# Substitutions in a nanobody against an EthD domain-containing protein

The target is an EthD domain-containing protein from Burkholderiales: MFKIIYCIRKKAGLTREQFLSHWLGVHGPIVVENQAVLRIARYVQTAPLEHDFSARVERRGVLDPAYDGVAELYWADETDFRHAFADGEALRIQKILADDERNFVDHAGSARWISREIVAVPCAPTR

The starting nanobody, numbered sequentially along its chain, is: QVQLVESGGGLVQPGRSLRLSCAASGYLFKYLVMAWYRQAPGKQRELVASILASGTAKYADSVKGRFTISRDNGKNTVYLQMNSLKPEDTAVYYCNVYPYGYWGQGTQVTVSS

Predicted starting complex, target first:
């Protein structure tokens, strides 16, 4: 699969609660509602968990500040990926998404890139 | 993954009320848009009501004024209060994280004249 990883820092002045409410309750729904136009095969939103092991896990030189979320967008192939970045309606939807990001994303503190996965340990088969 | 379990369905006479519950798993519940859908035999699944994280609700025209969606973020639960039930409300009711693809198994509501 063809993939974009998006490591997101929240916009300055937002609480974690405000960031998550907008990202999961407003922005995510726009992506899902337009999945067919964008030809997205899989969309994953990963939020940091408050956990008593967090300090233990983070000990290996965590960024300061850490990212507030990770989005992963998948396309079945490069053709579908290129369509999302070339088709007029797909570009219109991408502009809507980019404009919405100004409400909750610190773009200067965030990073995104094109990637492919290597599955080193596959999921166990469903019985 | 989010797991959703609906309950509170049953057989009732027209004009009566039922309250559906949807128990959700996961700590992110309070940030999500929640919805109730229904599917009558031979028909497509249709949106009945949705509720934002803020508590703002929207309703299908066919249920406005009769149904009320609400949420309790402390209990990870969404409710559908169904008043003045009609035979046309007979369906399997599904809880959903709107517009994501997470569905419960549904709860049957039957309104028989």
């Amino acid at each position: 699969m063809f993939k974009i990883i998006y490591c997101i820092r929240k916009k300055a002045g937002l609480t974690r609660e405000q960031f998550l409410s907008h990202w999961l309750g407003v922005h995510g729904p726009i992506v899902v509602e337009n999945q067919a136009v964008l030809r997205i095969a899989r969309y994953v939103q990963t939020a940091p968990l408050e956990h008593d092991f967090s300090a233990r896990v983070e000990r290996r030189g965590v960024l300061d500040p850490a990212y507030d979320g990770v989005a992963e967008l998948y396309w079945a192939d490069e053709t579908d990926f290129r369509h999302a970045f070339a088709d007029g309606e797909a570009l219109r939807i991408q502009k809507i998404l980019a404009d919405d990001e100004r409400n909750f994303v610190d773009h200067a503190g965030s990073a995104r890139w094109i990637s492919r996965e290597i599955v080193a340990v596959p999921c166990a088969p469903t019985r | 993954q989010v797991q959703l379990v609906e309950s509170g369905g049953g057989l009732v006479q027209p004009g009566r009320s039922l309250r559906l519950s949807c128990a959700a798993s996961g700590y992110l519940f309070k940030y999500l848009v929640m919805a109730w859908y229904r599917q009558a035999p031979g028909k497509q699944r249709e949106l009945v009501a949705s509720i934002l994280a803020s508590g703002t609700a929207k309703y299908a025209d066919s249920v406005k004024g009769r149904f009320t969606i609400s949420r309790d973020n402390g209990k990870n639960t969404v409710y559908l209060q169904m008043n003045s039930l009609k035979p046309e409300d007979t369906a399997v009711y599904y809880c959903n994280v709107y517009p994501y693809g997470y569905w419960g198994q549904g709860t049957q509501v039957t309104v028989s004249s």

All structures and binding changes described here are computed predictions, not laboratory measurements.

Variant 1. The template, meaning the best design so far, is initially the starting nanobody. Summary for Tyr98 to Trp with Tyr100 to Leu, both in CDR3: a large predicted setback. In the template, Tyr98 hydrogen-bonds to target Glu33, while Tyr100 lies against the target's helical Gly28, Pro29 and Val32 and hydrogen-bonds to Gln45 on a strand. The variant has no reliable placement on the target. Both tyrosine hydroxyls are gone, and either substitution could be responsible.

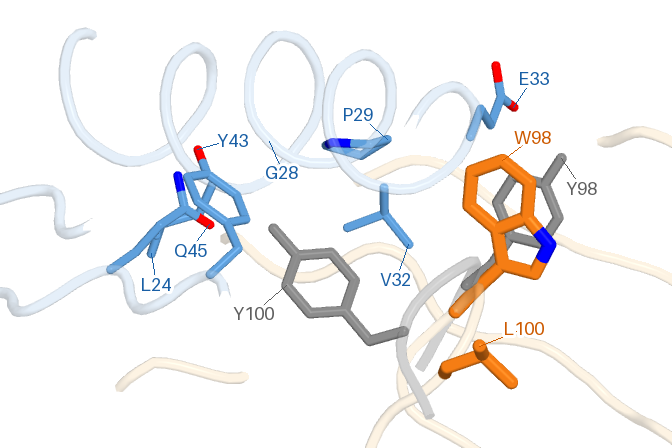
Tyr98 to Trp and Tyr100 to Leu near target Pro29, Glu33 and Gln45, with old side chains in gray, new ones in orange and target residues in blue. In every panel, a dashed line is a polar contact in that particular model; some don't hold up in repeat predictions, and the text doesn't count them.

Variant 2. If the binder undergoes Pro99 to Tyr, its complex with the target is predicted to form much less readily. This CDR3 proline rests against target Pro29, Val32 and Glu33, and with tyrosine the model finds no dependable binding position. A large aromatic ring may not fit so close to the helix.

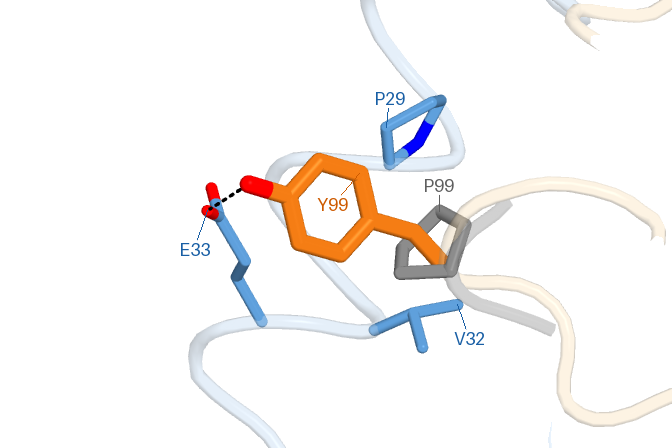
Pro99 to Tyr beside target Pro29, Val32 and Glu33.

Variant 3. Following Tyr31 to Thr in CDR1 and Tyr100 to Leu, the complex shows severely impaired binding in the model. Tyr31 normally lies along a target helix, touching Glu17, Leu20, Ser21 and Leu24 and hydrogen-bonding to Glu17. Threonine is probably too short to span that surface, and leucine cannot supply Tyr100's bond to target Gln45. The variant's orientation is uncertain, and the two effects cannot be separated.

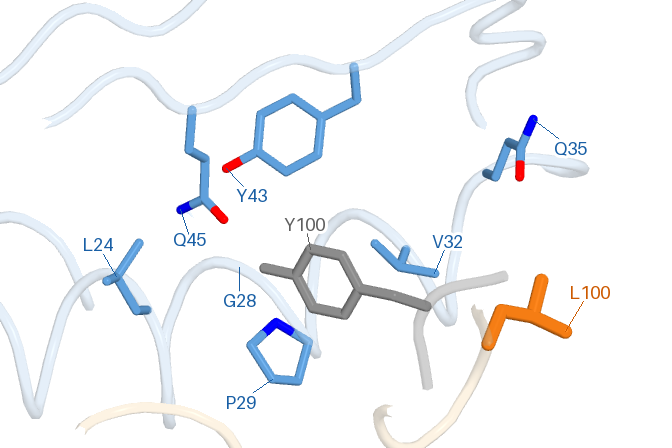
Tyr100 to Leu, overlaid on the template's pose, near target Gly28, Pro29, Val32 and Gln45.

Variant 4. With Pro99 to Met and Tyr100 to Gln, the modelled complex seems far more loosely bound. Two rings that cover the target around Pro29 and Val32 give way to flexible chains, and no convincing arrangement emerges. Glutamine can form hydrogen bonds but lacks tyrosine's broad face, which may matter alongside the added length at 99.

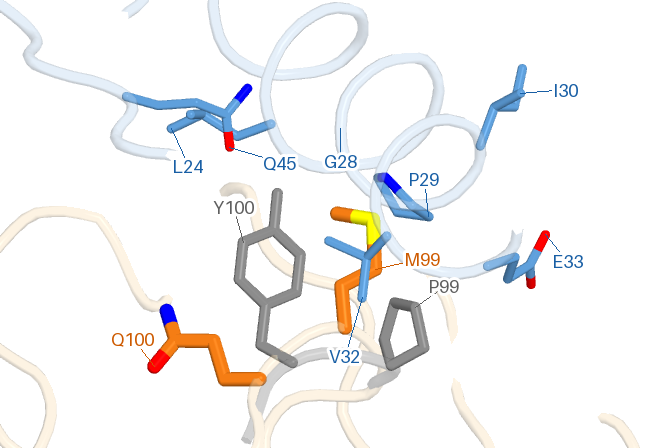
Pro99 to Met and Tyr100 to Gln, overlaid on the template's pose, near target Pro29, Val32, Glu33 and Gln45.

Variant 5. Summary for Pro99 to Leu: a predicted setback. Leucine is nonpolar and might seem suited to target Pro29 and Val32, yet the model cannot place this binder with confidence. The loss is milder than with tyrosine, consistent with limited room at this position.

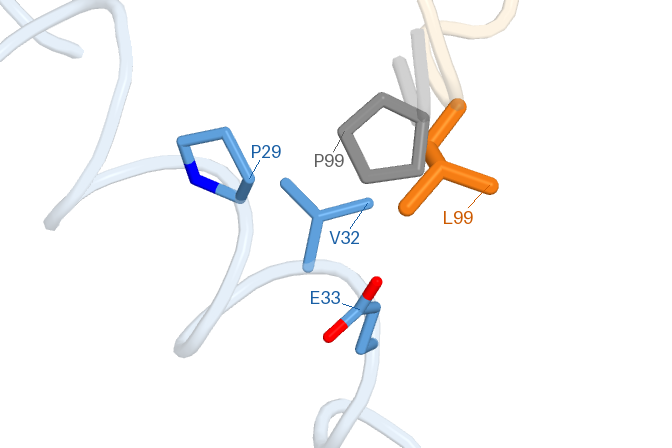
Pro99 to Leu beside target Pro29, Val32 and Glu33.

Variant 6. If the binder undergoes Tyr27 to Phe and Pro99 to Lys, the complex is expected to form far less readily. In CDR1, Tyr27 contacts Leu49 in a target loop and hydrogen-bonds to the backbone of Ala47 and Pro48. Phenylalanine lacks the hydroxyl for such bonds. Lysine could in principle pair with target Glu33, but it is another long side chain at 99. No trustworthy complex is available to distinguish these effects.

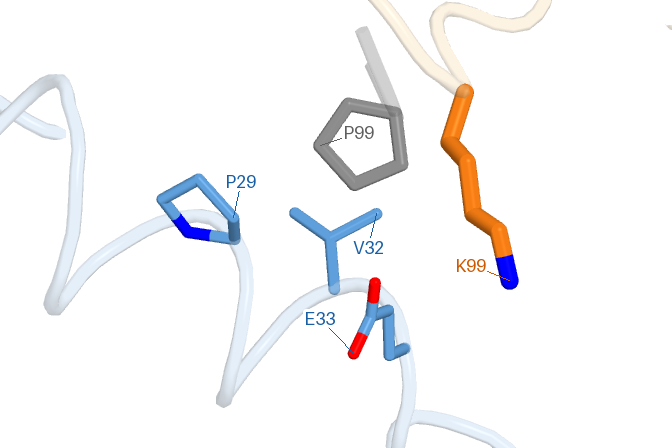
Pro99 to Lys beside target Pro29, Val32 and Glu33.

Variant 7. Following Leu28 to Thr in CDR1, the complex shows greatly impaired predicted binding. The binder's leucine makes a hydrophobic contact with target Leu24, whereas the threonine variant has no well-defined docking position. A shorter, more polar side chain probably covers this nonpolar surface poorly.

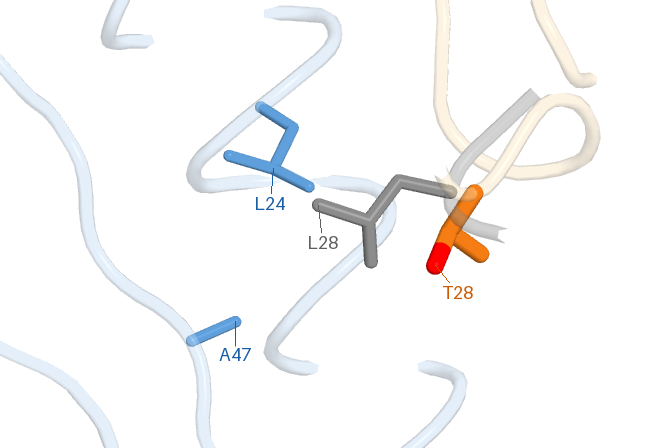
Leu28 to Thr, overlaid on the template's pose, near target Leu24 and Ala47.

Variant 8. With Tyr100 to Ala, the predicted complex seems much more loosely bound, and its geometry becomes uncertain. Alanine removes both the ring that covers target Gly28, Pro29 and Val32 and the hydroxyl that can bond to Gln45. As a single substitution, it points to Tyr100 as a major support of the interface.

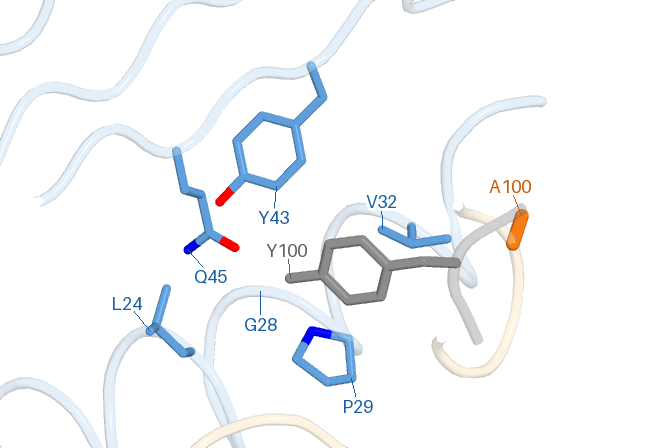
Tyr100 to Ala near target Gly28, Pro29, Val32 and Gln45.

Variant 9. Summary for Tyr100 to Thr: a setback in predicted binding, though a smaller one than with alanine. Again the binder cannot be positioned reliably. Threonine has a hydroxyl, but probably holds it too close to the binder's backbone to reach target Gln45, and it offers no aromatic face.

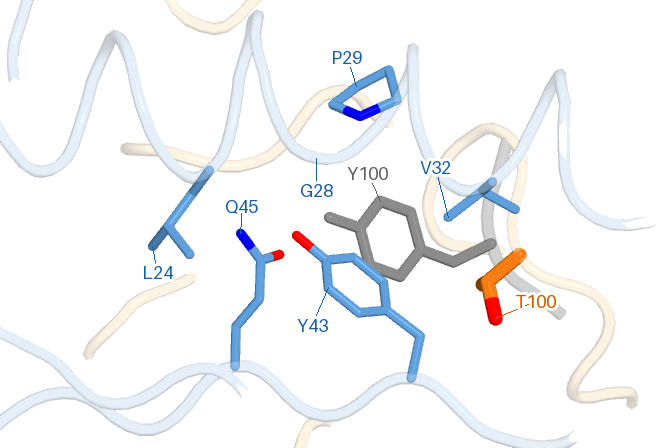
Tyr100 to Thr near target Gly28, Pro29, Val32 and Gln45.

Variant 10. If the binder undergoes Val33 to Ala in CDR1 and Pro99 to Ala, the complex is predicted to form more readily. Ala33 keeps valine's contact with target Gly25. Ala99 still touches target Pro29 and Val32, though not Glu33 in this model, and the binder's Tyr98 gains a contact with Pro29. Smaller side chains may let both loops settle against the helical surface, but neither substitution can be credited alone. Both enter the template.

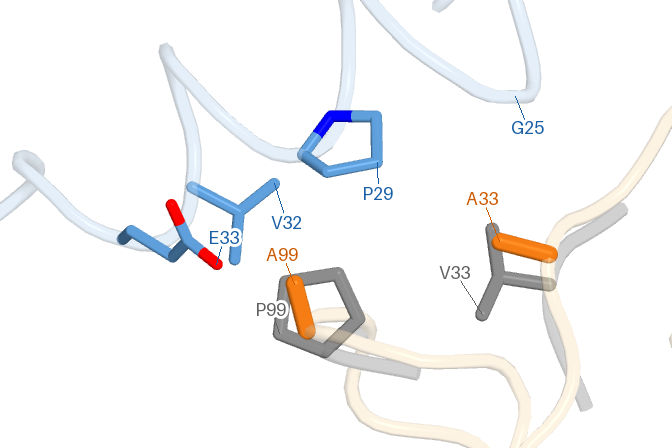
Val33 to Ala and Pro99 to Ala near target Gly25, Pro29, Val32 and Glu33.

Variant 11. Following Tyr31 to Val, the modelled complex shows sharply impaired binding. In the current template, Tyr31 covers target Glu17, Leu20, Ser21 and Leu24, hydrogen-bonds to Glu17, and makes a backbone-to-backbone bond with Gly25. Valine leaves the binding position unresolved. Like threonine, it is short and branched, and probably cannot reach along the helix.

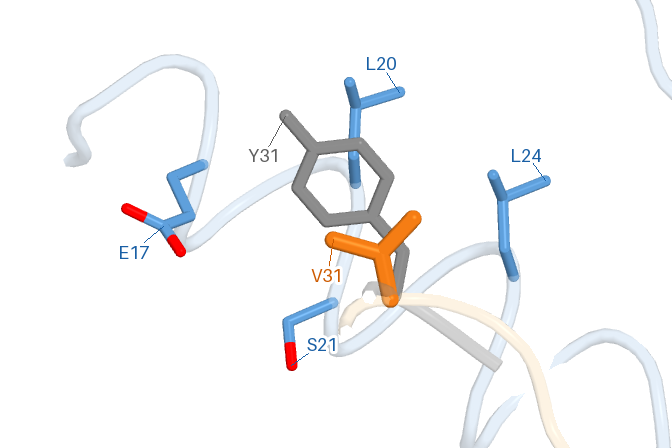
Tyr31 to Val beside target Glu17, Leu20, Ser21 and Leu24.

Variant 12. With Leu32 to Glu in CDR1 and Tyr100 to Phe, the complex seems far more loosely bound in the prediction, with no credible docking arrangement. The binder's Leu32 only grazes target Leu24 and Gly25, and glutamate brings a charge to that nonpolar patch. Phenylalanine keeps the ring at 100 but lacks the hydroxyl, in a template where Tyr100 bonds to both target Gln45 and the Leu24 backbone. Either change might explain the loss.

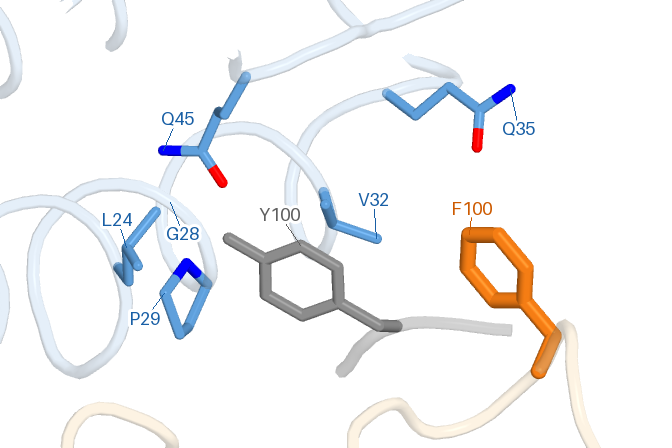
Tyr100 to Phe, overlaid on the template's pose, near target Leu24, Gly28, Pro29 and Gln45.

Variant 13. Summary for Leu32 to Phe with Met34 to Ile, both in CDR1: a predicted improvement. Phe32 rests firmly on target Leu24, which leucine only brushed. Neither residue at 34 makes a consistent contact with the target. Fuller hydrophobic packing is a plausible explanation, although Ile34 could contribute indirectly by shaping the loop. The template now carries both substitutions.

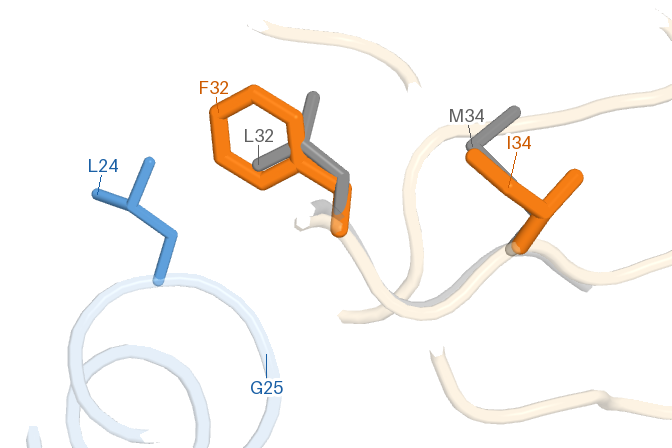
Leu32 to Phe and Met34 to Ile, shown with target Leu24 and Gly25.

Variant 14. If the binder undergoes Leu28 to Trp, the complex is expected to form more readily. Leucine reaches only target Leu24, whereas tryptophan also touches Leu20 on the helix and Ala47 and Leu49 in the loop. The binder's Tyr27 gains a hydrogen bond to the backbone of target Glu50. Together with the threonine result, this suggests that position 28 benefits from a large hydrophobic surface bridging helix and loop. Trp28 joins the template.

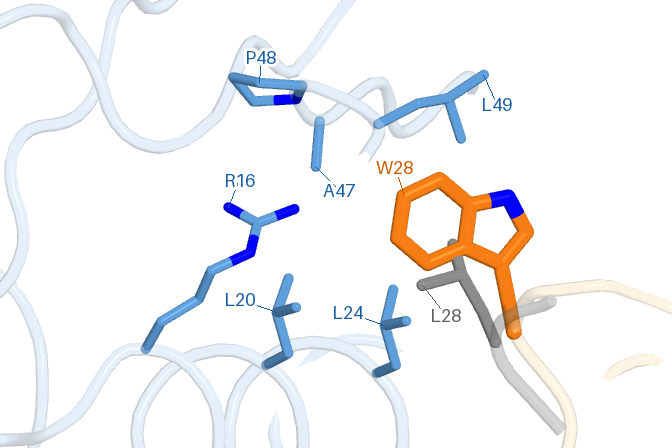
Leu28 to Trp among target Leu20, Leu24, Ala47 and Leu49.

Variant 15. Following Tyr31 to Phe and Ala33 to Ser, the complex shows strongly impaired predicted binding. Phe31 preserves the packing along the target helix but loses the hydrogen bond to Glu17. Ser33 trades packing on target Gly25 for a bond to its backbone. Elsewhere, the binder loses Tyr27's bond to Glu50, Tyr100's bond to Leu24 and Tyr98's packing on Glu33. The new hydrogen bond apparently cannot offset these losses, though which substitution causes the setback is unclear.

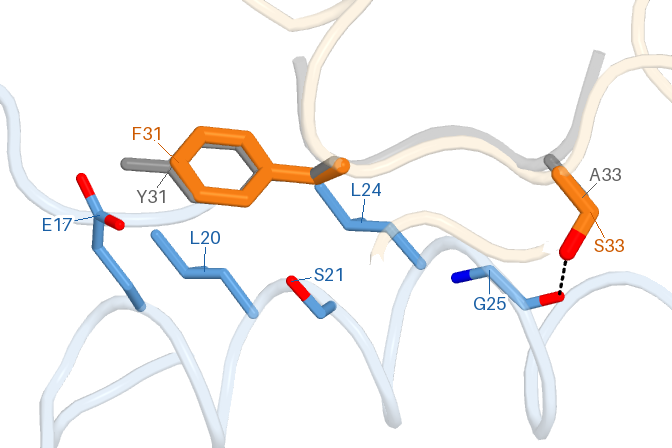
Tyr31 to Phe and Ala33 to Ser beside target Glu17, Leu20, Ser21, Leu24 and Gly25.

Variant 16. With Tyr27 to Arg and Phe32 to Trp, the computed complex seems much more loosely bound. Arg27 still touches target Leu49, but loses the bond to the Glu50 backbone and forms no salt bridge in its place. Trp32 stays on target Leu24, while the binder's Trp28 loses contact with Leu20 and Leu24. Tyr31 gains a backbone bond with target Gly25, and Tyr100 a contact with Val32. Either substitution may be displacing Trp28, at a cost that outweighs those gains.

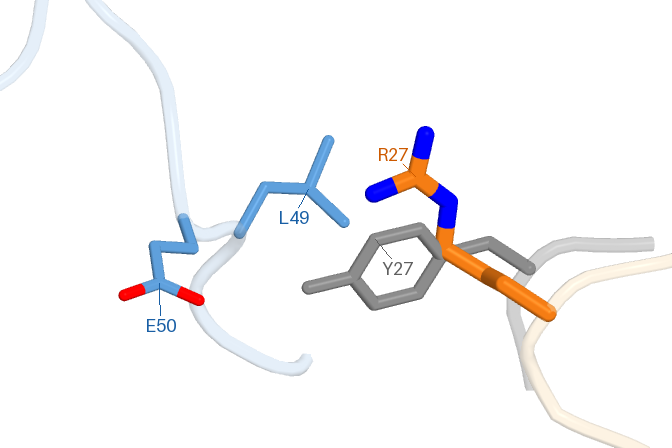
Tyr27 to Arg beside target Leu49 and Glu50.

Variant 17. Summary for Phe32 to Glu: a large predicted setback. The ring that covers target Leu24 becomes a carboxylate, and the model no longer settles on a binding position. Desolvating a charge against a hydrocarbon side chain is costly, which likely explains the result. Glutamate at 32 could therefore also account for variant 12, leaving the effect of Phe100 unknown.

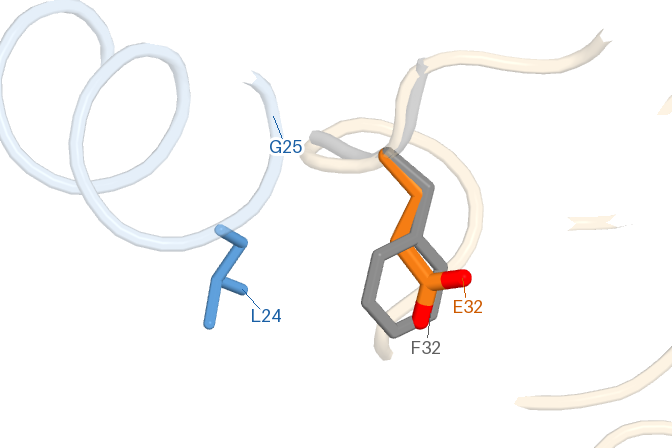
Phe32 to Glu, overlaid on the template's pose, near target Leu24 and Gly25.

Variant 18. If the binder undergoes Leu52 to Ile in CDR2 and Tyr100 to Ser, the complex is predicted to form much less readily. Leu52 only skims target Gly25 and Val26, and isoleucine makes no lasting contact. Ser100 loses tyrosine's packing on target Gly28 and Pro29 and its bonds to Leu24 and Gln45. The binder's Ala99 also loses contact with Pro29, although Tyr31 gains the backbone bond with Gly25. Earlier single substitutions make Ser100 the likelier cause, without clearing Ile52.

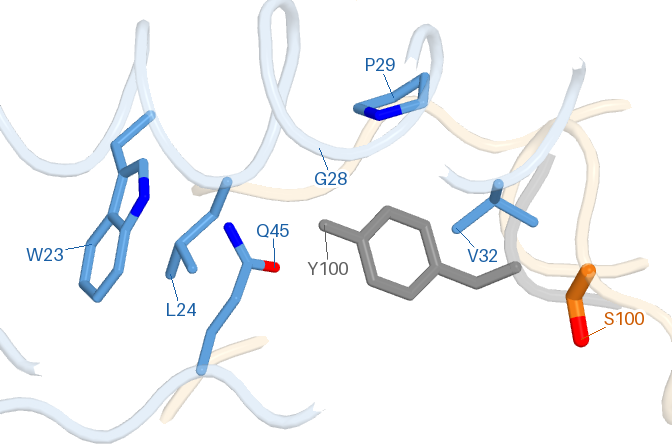
Tyr100 to Ser near target Leu24, Gly28, Pro29 and Gln45.

The best design overall is variant 14, which carries Leu28 to Trp, Leu32 to Phe, Val33 to Ala, Met34 to Ile and Pro99 to Ala. Its interface is modelled with confidence, and its predicted binding is far better than that of the starting nanobody.

Its sequence is: QVQLVESGGGLVQPGRSLRLSCAASGYWFKYFAIAWYRQAPGKQRELVASILASGTAKYADSVKGRFTISRDNGKNTVYLQMNSLKPEDTAVYYCNVYAYGYWGQGTQVTVSS

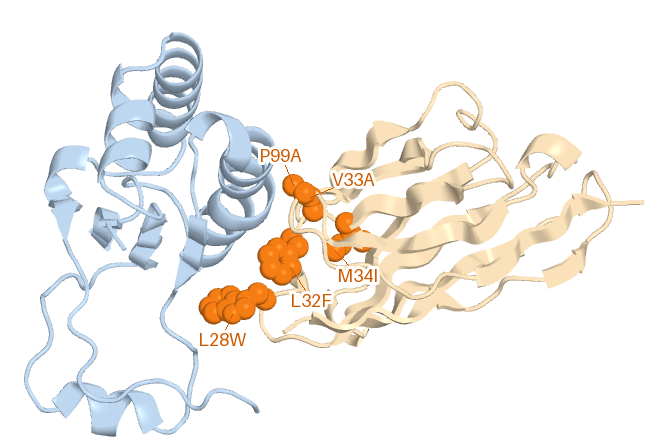
The whole final complex, with the target in pale blue, the binder in pale orange and the side chains that differ from the start as orange spheres.

For this target, the predictions favor an interface carried by CDR1 and CDR3, starting with large hydrophobic side chains around target Leu24. Tryptophan at binder position 28 links that residue to Leu20, Ala47 and Leu49, and phenylalanine at 32 adds further cover.

They also favor tyrosines that combine packing with hydrogen bonding. Binder Tyr31 spans the helix and bonds to target Glu17, while Tyr100 covers target Gly28 and Pro29 and bonds to Gln45 and the Leu24 backbone. Tyr27, at target Leu49 and Glu50, and Tyr98, at Pro29 and Glu33, play similar roles, although both are only ever replaced alongside another residue. Where the binder meets target Gly25 and Pro29, small side chains are favored, with alanines at 33 and 99 succeeding as a pair.

The predictions argue against bulky residues at binder position 99, short ones at 31 or 100, a small polar residue at 28, and a negative charge at 32.